Engineer: An asparagine on a strand of the target, a bacterial pyrimidine/purine nucleoside phosphorylase, sits where two loops of our nanobody binder meet.

The target sequence is: MEVSQFDNVSVVKKANLYFDGKCVSHTVLFPDGTRKTLGVIFPAALTFNTGAPEIMEINAGTCRVRLAGSEDWQTYGAGQQFSVPGNSSFDIEVQETLDYVCHFA

The starting nanobody is: EVQLVESGGGVVQPGGSLRLSCAASGFTFRLYLMSWVRQAPGKGPEWVSMISHDGGYTYYADSVKGRFTISRDNSKNTLYLQMNSLRPEDTALYYCARWDSFGGPLESSSQGTLVTVSS

In silico complex, binder last:
């Protein structure tokens, strides 16, 4: 089996907690000055703001997502990703615990 | 420029009610989830409530569930907090905010509105 990992990074020790711990992540800092977060979202219906545009890469679990300004829900699972525009928000309903990487543009 | 202006605070007796308002400008209000946060004297900030961009989801801290109701009017760029059955423990400076839940905190620059609950 292949294991995906980040090498030569710094990890911020303090966890990011959202919605009373239904979403938890850690920030990872790259040598080139960029950052990403690695996180877990437990089954819940949540909503999030965006500053910069984001790409959510799904490692495991299932969810459906609705972007602000749209009425359409899209379903995502392991091996898929979705993009969220900056300066906006999205709703996410997690059916199976989501394991993800958030990339910032 | 982003501005958030709170109003509706005051002094009330325990069991009383207040309705707070937050007027927003300088950003596309209808695209953002909004929050109420409070800070009691000598304490750190405490999240109170959140509402999704179209009002479809609302969230409350356990300490206020059943007593407070968050709402918004996107046609007026205004966020509200209806506060019922107020307790002395609700005494705090209340302010509204935007949050970037994945990218870190979004800037919030407001003075808040003071709520005092006392006999």
């Amino acid at each position: 089996m292949e294991v995906s990992q980040f090498d030569n990074v710094s990890v911020v020790k303090k966890a990011n907690l959202y919605f009373d711990g239904k979403c938890v992540s850690h920030t990872v800092l790259f040598p080139d000055g960029t950052r990403k977060t690695l996180g877990v979202i437990f089954p819940a219906a949540l909503t999030f703001n965006t500053g910069a545009p984001e790409i959510m890469e799904i490692n495991a679990g299932t969810c459906r997502v609705r972007l602000a300004g749209s009425e359409d829900w899209q379903t995502y699972g392991a091996g898929q990703q979705f993009s969220v525009p900056g300066n906006s928000s999205f709703d996410i309903e997690v059916q199976e615990t989501l394991d993800y990487v958030c990339h910032f543009a | 420029e982003v501005q958030l202006v709170e109003s509706g605070g005051g002094v009330v007796q325990p069991g009383g009610s207040l309705r707070l308002s937050c007027a927003a400008s300088g950003f596309t209000f209808r695209l953002y989830l909004m929050s109420w946060v409070r800070q009691a004297p000598g304490k750190g900030p405490e999240w109170v409530s959140m509402i999704s961009h179209d009002g479809g989801y609302t969230y409350y801290a356990d300490s206020v569930k059943g007593r407070f109701t968050i709402s918004r009017d996107n046609s007026k760029n205004t966020l509200y907090l209806q506060m019922n059955s107020l307790r002395p423990e609700d005494t705090a400076l209340y302010y509204c905010a935007r949050w970037d839940s994945f990218g870190g905190p979004l800037e919030s620059s407001s003075q808040g509105t003071l709520v005092t609950v006392s006999s």

How do they fit together?

Analyst: Every structure and outcome here is predicted rather than measured. That asparagine, target N49, contacts binder Y32, L33 and W99. Binder Y57 and Y59 lie by target A45, while binder F102 rests in a hydrophobic patch of target F48, M56, F90, Y100 and C102. Each design is compared with the incumbent, the best so far.

Engineer: What do the binder changes M50R, S101G and F102P do together?

Analyst: Predicted affinity decreases sharply. In the start, M50 lies against target F19, S101 grazes target Y18 and N49, and F102 occupies the hydrophobic patch. The variant has no reliable pose. Lost nonpolar packing is a plausible cause, but no single change can be blamed.

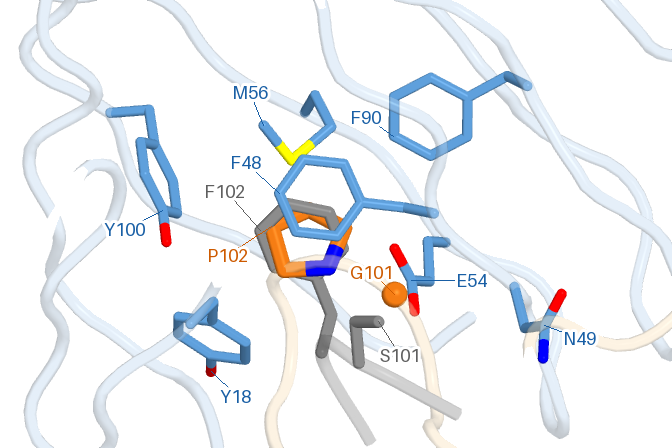
F102P and S101G near target Y18, F48 and F90, with old side chains gray, new ones orange and target residues blue. Dashes in these pictures mark polar contacts in a single prediction; the text counts only contacts that most of the models share.

Engineer: How about Y32Q, Y57N and D100Y?

Analyst: The predicted effect is negative. Y32 hydrogen-bonds to target N87 and Y57 to target E93, and both rings also pack, whereas D100 only skims the surface. Removing two rings may cost that packing, though the new side chains cannot be placed with confidence.

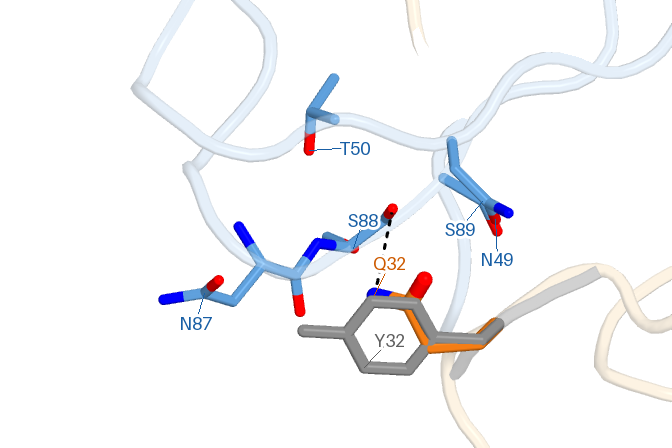
Y32Q beside target N49, N87 and S88.

Engineer: And F102M alone?

Analyst: Computed binding goes down steeply, and no dependable complex emerges. Methionine is still hydrophobic, but it is flexible and lacks a flat face. In this setting, target F48, F90 and Y100 may suit an aromatic partner better.

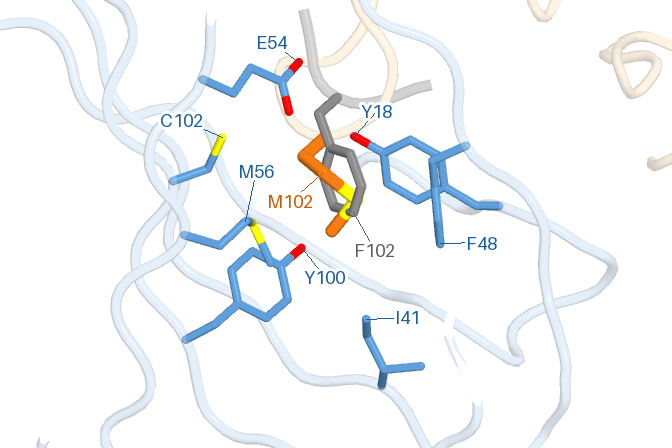
F102M among target F48, M56 and Y100.

Engineer: What happens with Y59H?

Analyst: It is predicted to impair binding severely. The tyrosine leans on target F19 and T47 and hydrogen-bonds to the backbone of target A45. Histidine is shorter and more polar, so it probably cannot do both jobs, although its placement is uncertain.

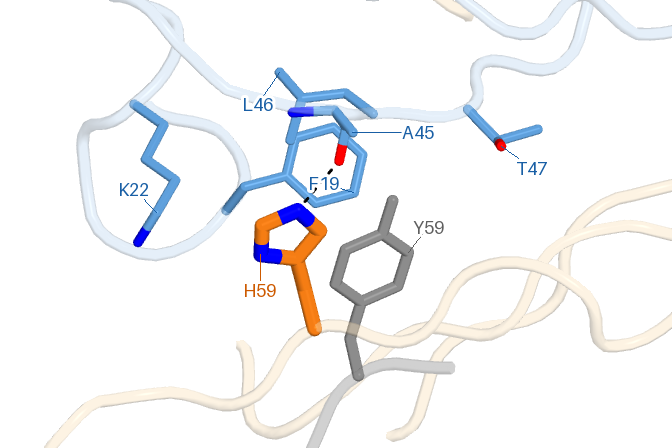
Y59H beside target F19, A45 and T47.

Engineer: Suppose we pair S52F with D54E?

Analyst: That design is far inferior by the score, with no trustworthy pose. S52 sits against target T47, and D54 forms a salt bridge with target R66 while lying near target D91. A ring could crowd the serine's spot, or the longer acid could upset that balance of charges.

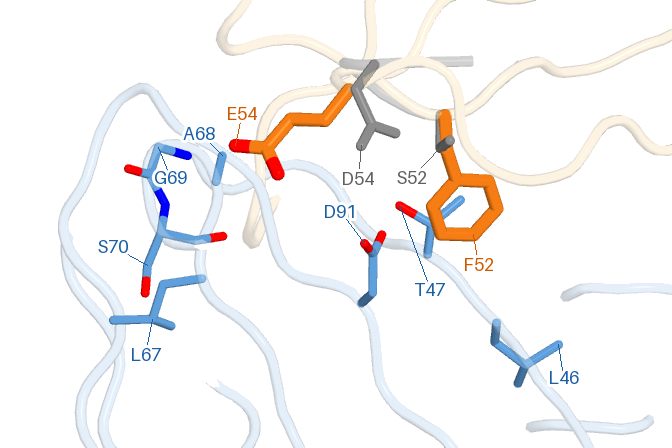
S52F and D54E overlaid on the earlier pose, near target T47, A68 and D91.

Engineer: What about L31T, W99Y and D100K?

Analyst: The predicted effect is strongly negative. L31 touches target A68 and hydrogen-bonds through its backbone to target S89, W99 makes a backbone bond to target N49, and D100 is peripheral. Backbone bonds can survive substitution in principle, but this variant has no settled pose, so the cause stays open.

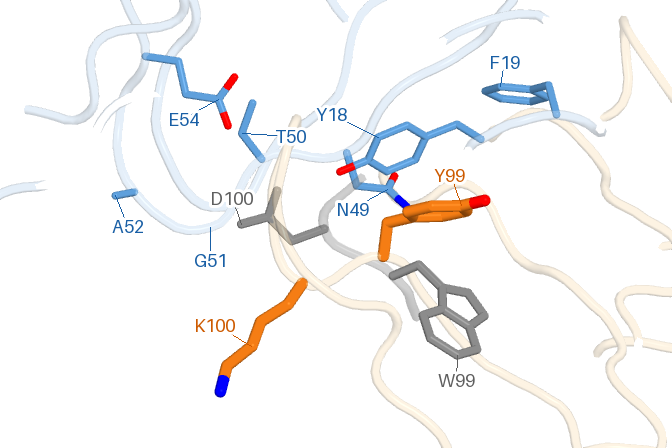
D100K and W99Y near target N49, T50 and E54.

Engineer: How do L33Y, Y57E and D100L fare?

Analyst: Predicted affinity decreases greatly, and the binding mode is unresolved. L33 fits against target T47, F48 and N49, where tyrosine may be too bulky. Y57E would put an acid near target D91 and E93, inviting repulsion. D100 has little contact to lose, but its share cannot be separated.

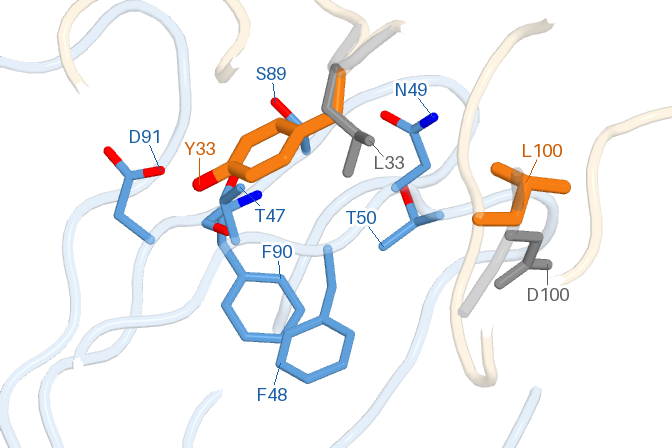
L33Y and D100L overlaid on the earlier pose, with target T47, F48 and N49.

Engineer: And L31E by itself?

Analyst: Computed binding goes down a long way, leaving no credible pose. Leucine offers a nonpolar surface to the methyl group of target A68. Glutamate would presumably have to shed water there without a compensating charge.

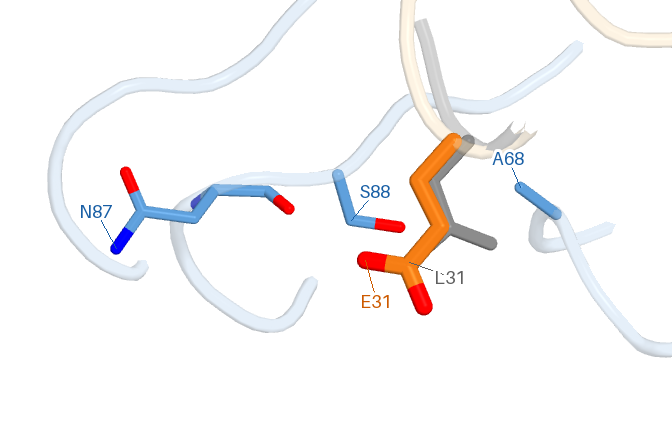
L31E overlaid on the earlier pose, near target A68, N87 and S88.

Engineer: What comes of H53L with S101W?

Analyst: The pair is predicted to impair binding heavily. H53 also rests on target A68, while S101 just brushes target Y18 and N49. Either losing the histidine or adding a bulky indole might disturb the fit, and there is no firm structure to decide between them.

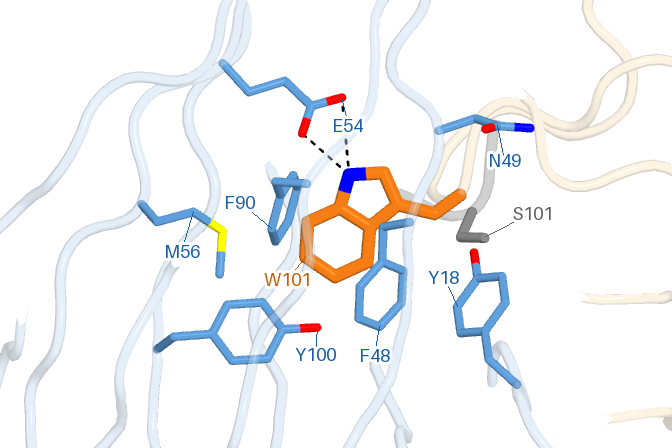
S101W near target Y18, F48 and N49.

Engineer: What does F102L do?

Analyst: It is far inferior by the score and cannot be placed reliably. As with methionine, hydrophobicity alone seems insufficient to replace the ring against target F48 and F90 when the rest of the loop is unchanged. The start remains the incumbent.

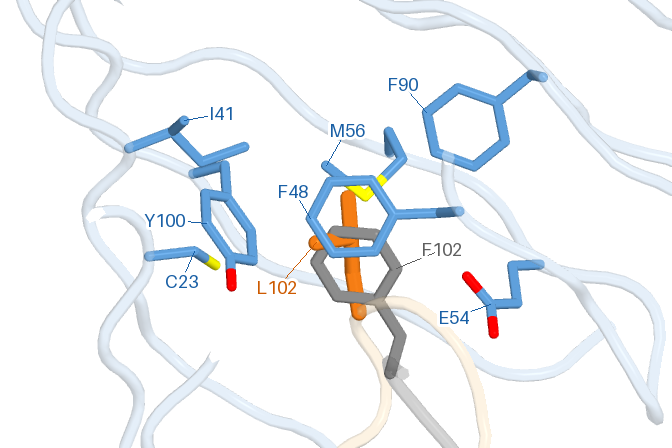
F102L among target F48, M56 and F90.

Engineer: How about Y32L?

Analyst: Predicted affinity increases, and this becomes the incumbent. Leucine gives up the tyrosine's hydrogen bonds to target N87, keeps the packing against target N49 and N87, and adds target S88. Shape may matter more here than those bonds, since surface polar groups can bond to water instead.

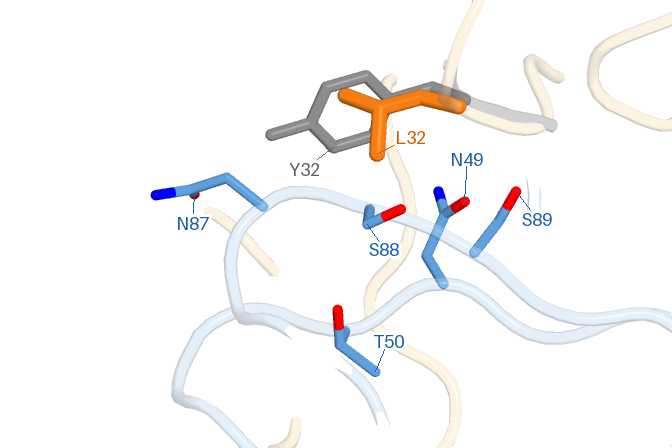
Y32L beside target N49, N87 and S88.

Engineer: With L32 carried forward, what do Y57N and D100H do?

Analyst: The predicted effect is negative, and large. N57 gains a hydrogen bond to target T47 but loses the tyrosine's packing on target A45 and D91 and its bond to target E93. In the incumbent, D100 contacts target T50 and bonds to target G51, close to the like charge of target E54. H100 instead pairs backbones with target N49.

Elsewhere, binder L33 loses target F48 and binder Y59 loses target T47. The backbone bond to target Y18 passes from binder S101 to F102, and S101 settles against target N49. The lost packing probably outweighs the gains, though neither change is isolated.

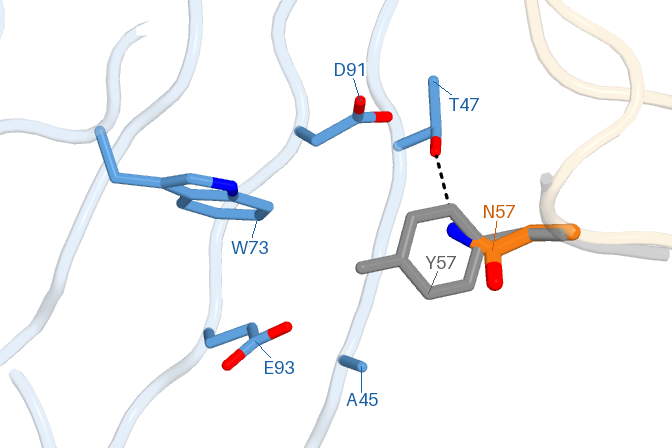
Y57N near target A45, T47, D91 and E93.

Engineer: What about M50D, Y57F and Y59W?

Analyst: Computed binding goes down drastically, with no convincing pose. M50D puts a charge where methionine meets target F19, Y57F removes the hydroxyl available to target E93, and Y59W enlarges a residue fitted against target F19 and T47. Any of these could be costly.

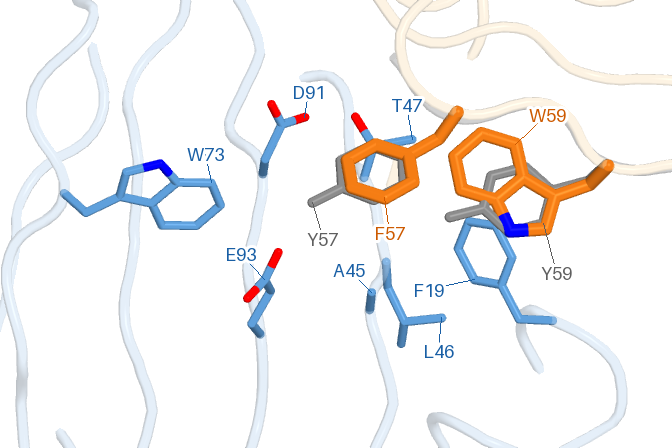
Y57F and Y59W overlaid on the earlier pose, with target F19, A45 and E93.

Engineer: And F102M, now alongside L32?

Analyst: Predicted affinity again decreases sharply. In this incumbent the phenylalanine lies against target F48, F90 and F104, and the methionine variant has no dependable placement. Y32L apparently does not make that swap tolerable.

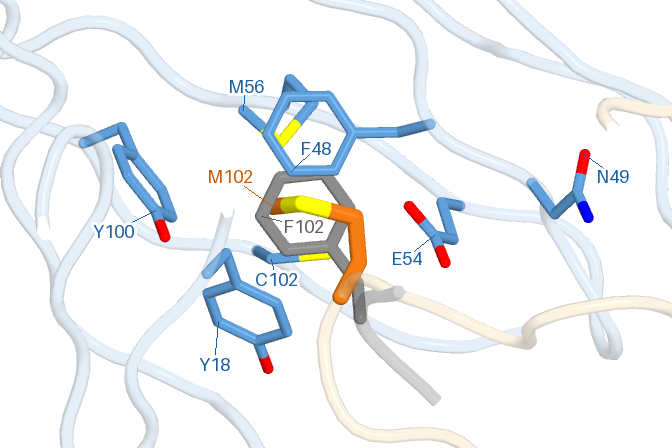
F102M near target Y18, F48 and M56.

Engineer: What happens with D100L, F102T and P105S?

Analyst: They are predicted to improve binding, and all three carry forward. L100 pairs backbones with target G51 and removes the acid near target E54. T102 leaves target F48 and F90, keeps target F104, and makes a backbone hydrogen bond to target Y18, which binder S101 gives up. Binder L32 loses target N87, and binder position 105 has no steady contact before or after.

Relief of charge repulsion may help, but the credit belongs to the set. The ring at binder position 102 is evidently dispensable in this altered loop.

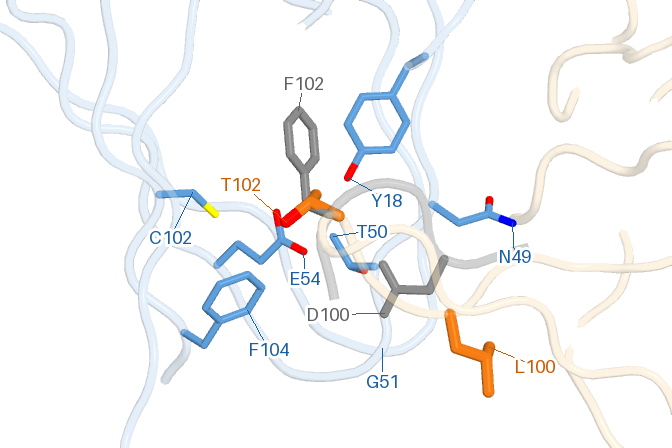
F102T and D100L with target Y18, G51, E54 and F104.

Engineer: How do L33A and S101Y fare on top of that?

Analyst: The design is superior by the score and becomes the incumbent. A33 keeps the backbone bond to target N49 while shedding leucine's packing on target T47, F48 and N49. Where S101 only grazes target R35 and N49, Y101 lies against target Y18. That aromatic contact may repay the lost packing, or alanine may ease the fit.

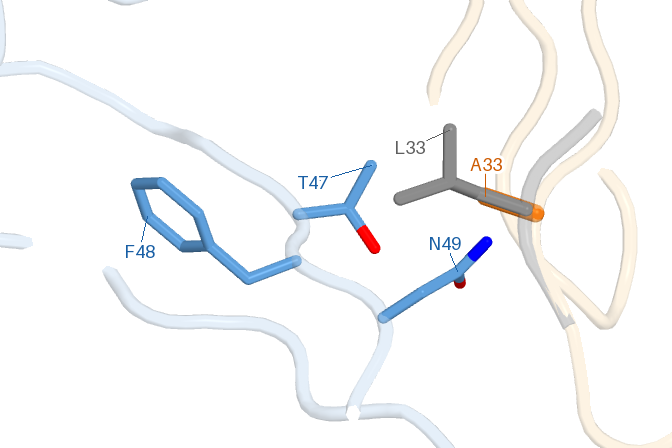
L33A beside target T47, F48 and N49.

Engineer: What about Y57R with W99L?

Analyst: Computed binding is essentially unchanged, so the incumbent stays. R57 retains the tyrosine's packing on target A45 and D91, loses target W73, forms a salt bridge with target E93 and bonds to the backbone of target L46. L99 makes a backbone bond to target N49, which W99 now scarcely reaches. Arginine looks suited to this acidic corner, but the new contacts bring the pair no net gain.

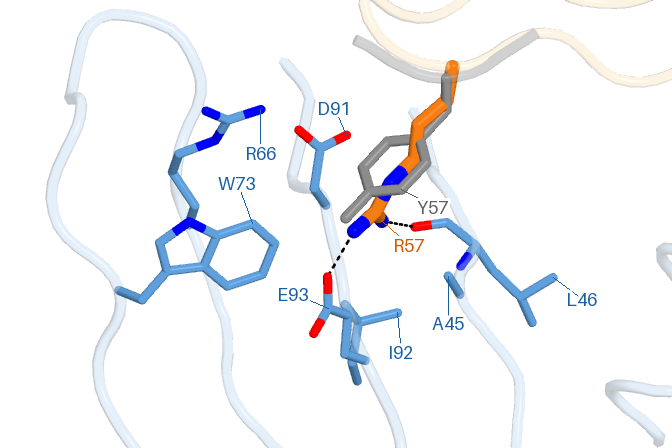
Y57R near target A45, L46, D91 and E93.

Engineer: And L31S?

Analyst: It is predicted to impair binding and is not kept. Serine preserves the backbone bonds to target S89 but loses the contact with target A68, and binder Y101 comes away from target Y18. Together with L31E, this suggests that the nonpolar side chain matters in its own right.

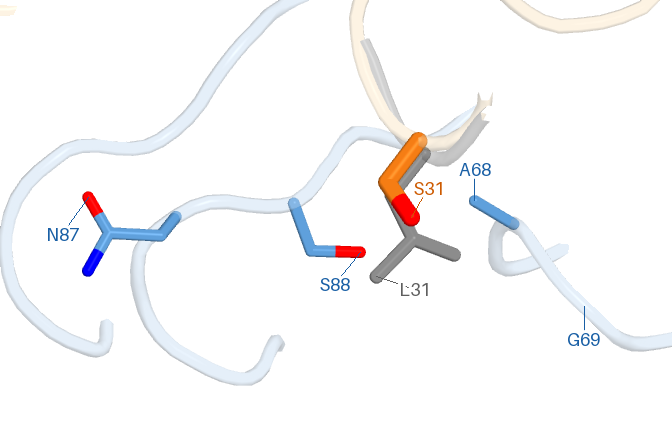
L31S near target A68, N87 and S88.

Engineer: Which design is best overall?

Analyst: The one carrying Y32L, L33A, D100L, S101Y, F102T and P105S. It is far superior to the start by the score, and its predicted interface is confident.

Its sequence is: EVQLVESGGGVVQPGGSLRLSCAASGFTFRLLAMSWVRQAPGKGPEWVSMISHDGGYTYYADSVKGRFTISRDNSKNTLYLQMNSLRPEDTALYYCARWLYTGGSLESSSQGTLVTVSS

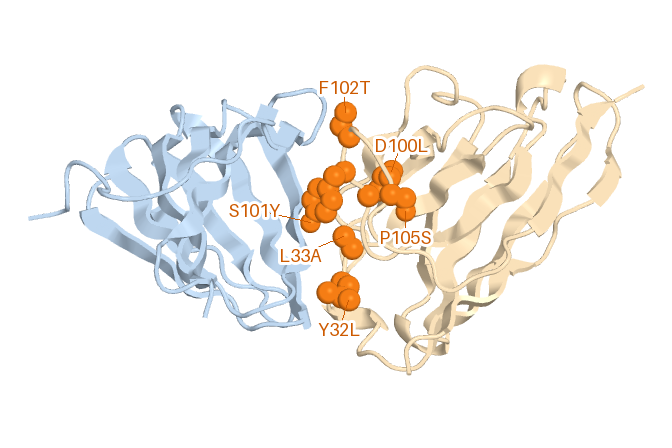
The whole final complex, with the target pale blue, the binder pale orange and side chains that differ from the start as orange spheres.

Engineer: So what does this target want from a binder?

Analyst: The predictions favor backbone hydrogen bonds surrounded by nonpolar packing. Binder A33 and R98 bond to target N49, and binder L31 to target S89. Leucine is preferred at binder 31 and 32, and tyrosine at 59, which shares target F19 with binder M50. Binder 57 seems to need a long side chain that both packs and bonds to target E93, either tyrosine or possibly arginine. Binder S52, H53 and D54 stay against target T47, A68 and R66, though none is tested alone.

In combination, the predictions also favor a small binder residue at 33, leucine at 100, tyrosine at 101 against target Y18, and threonine at 102. They disfavor polar or acidic residues at 31, histidine at 59, designs with asparagine or glutamate at 57, and swapping F102 for leucine or methionine on its own.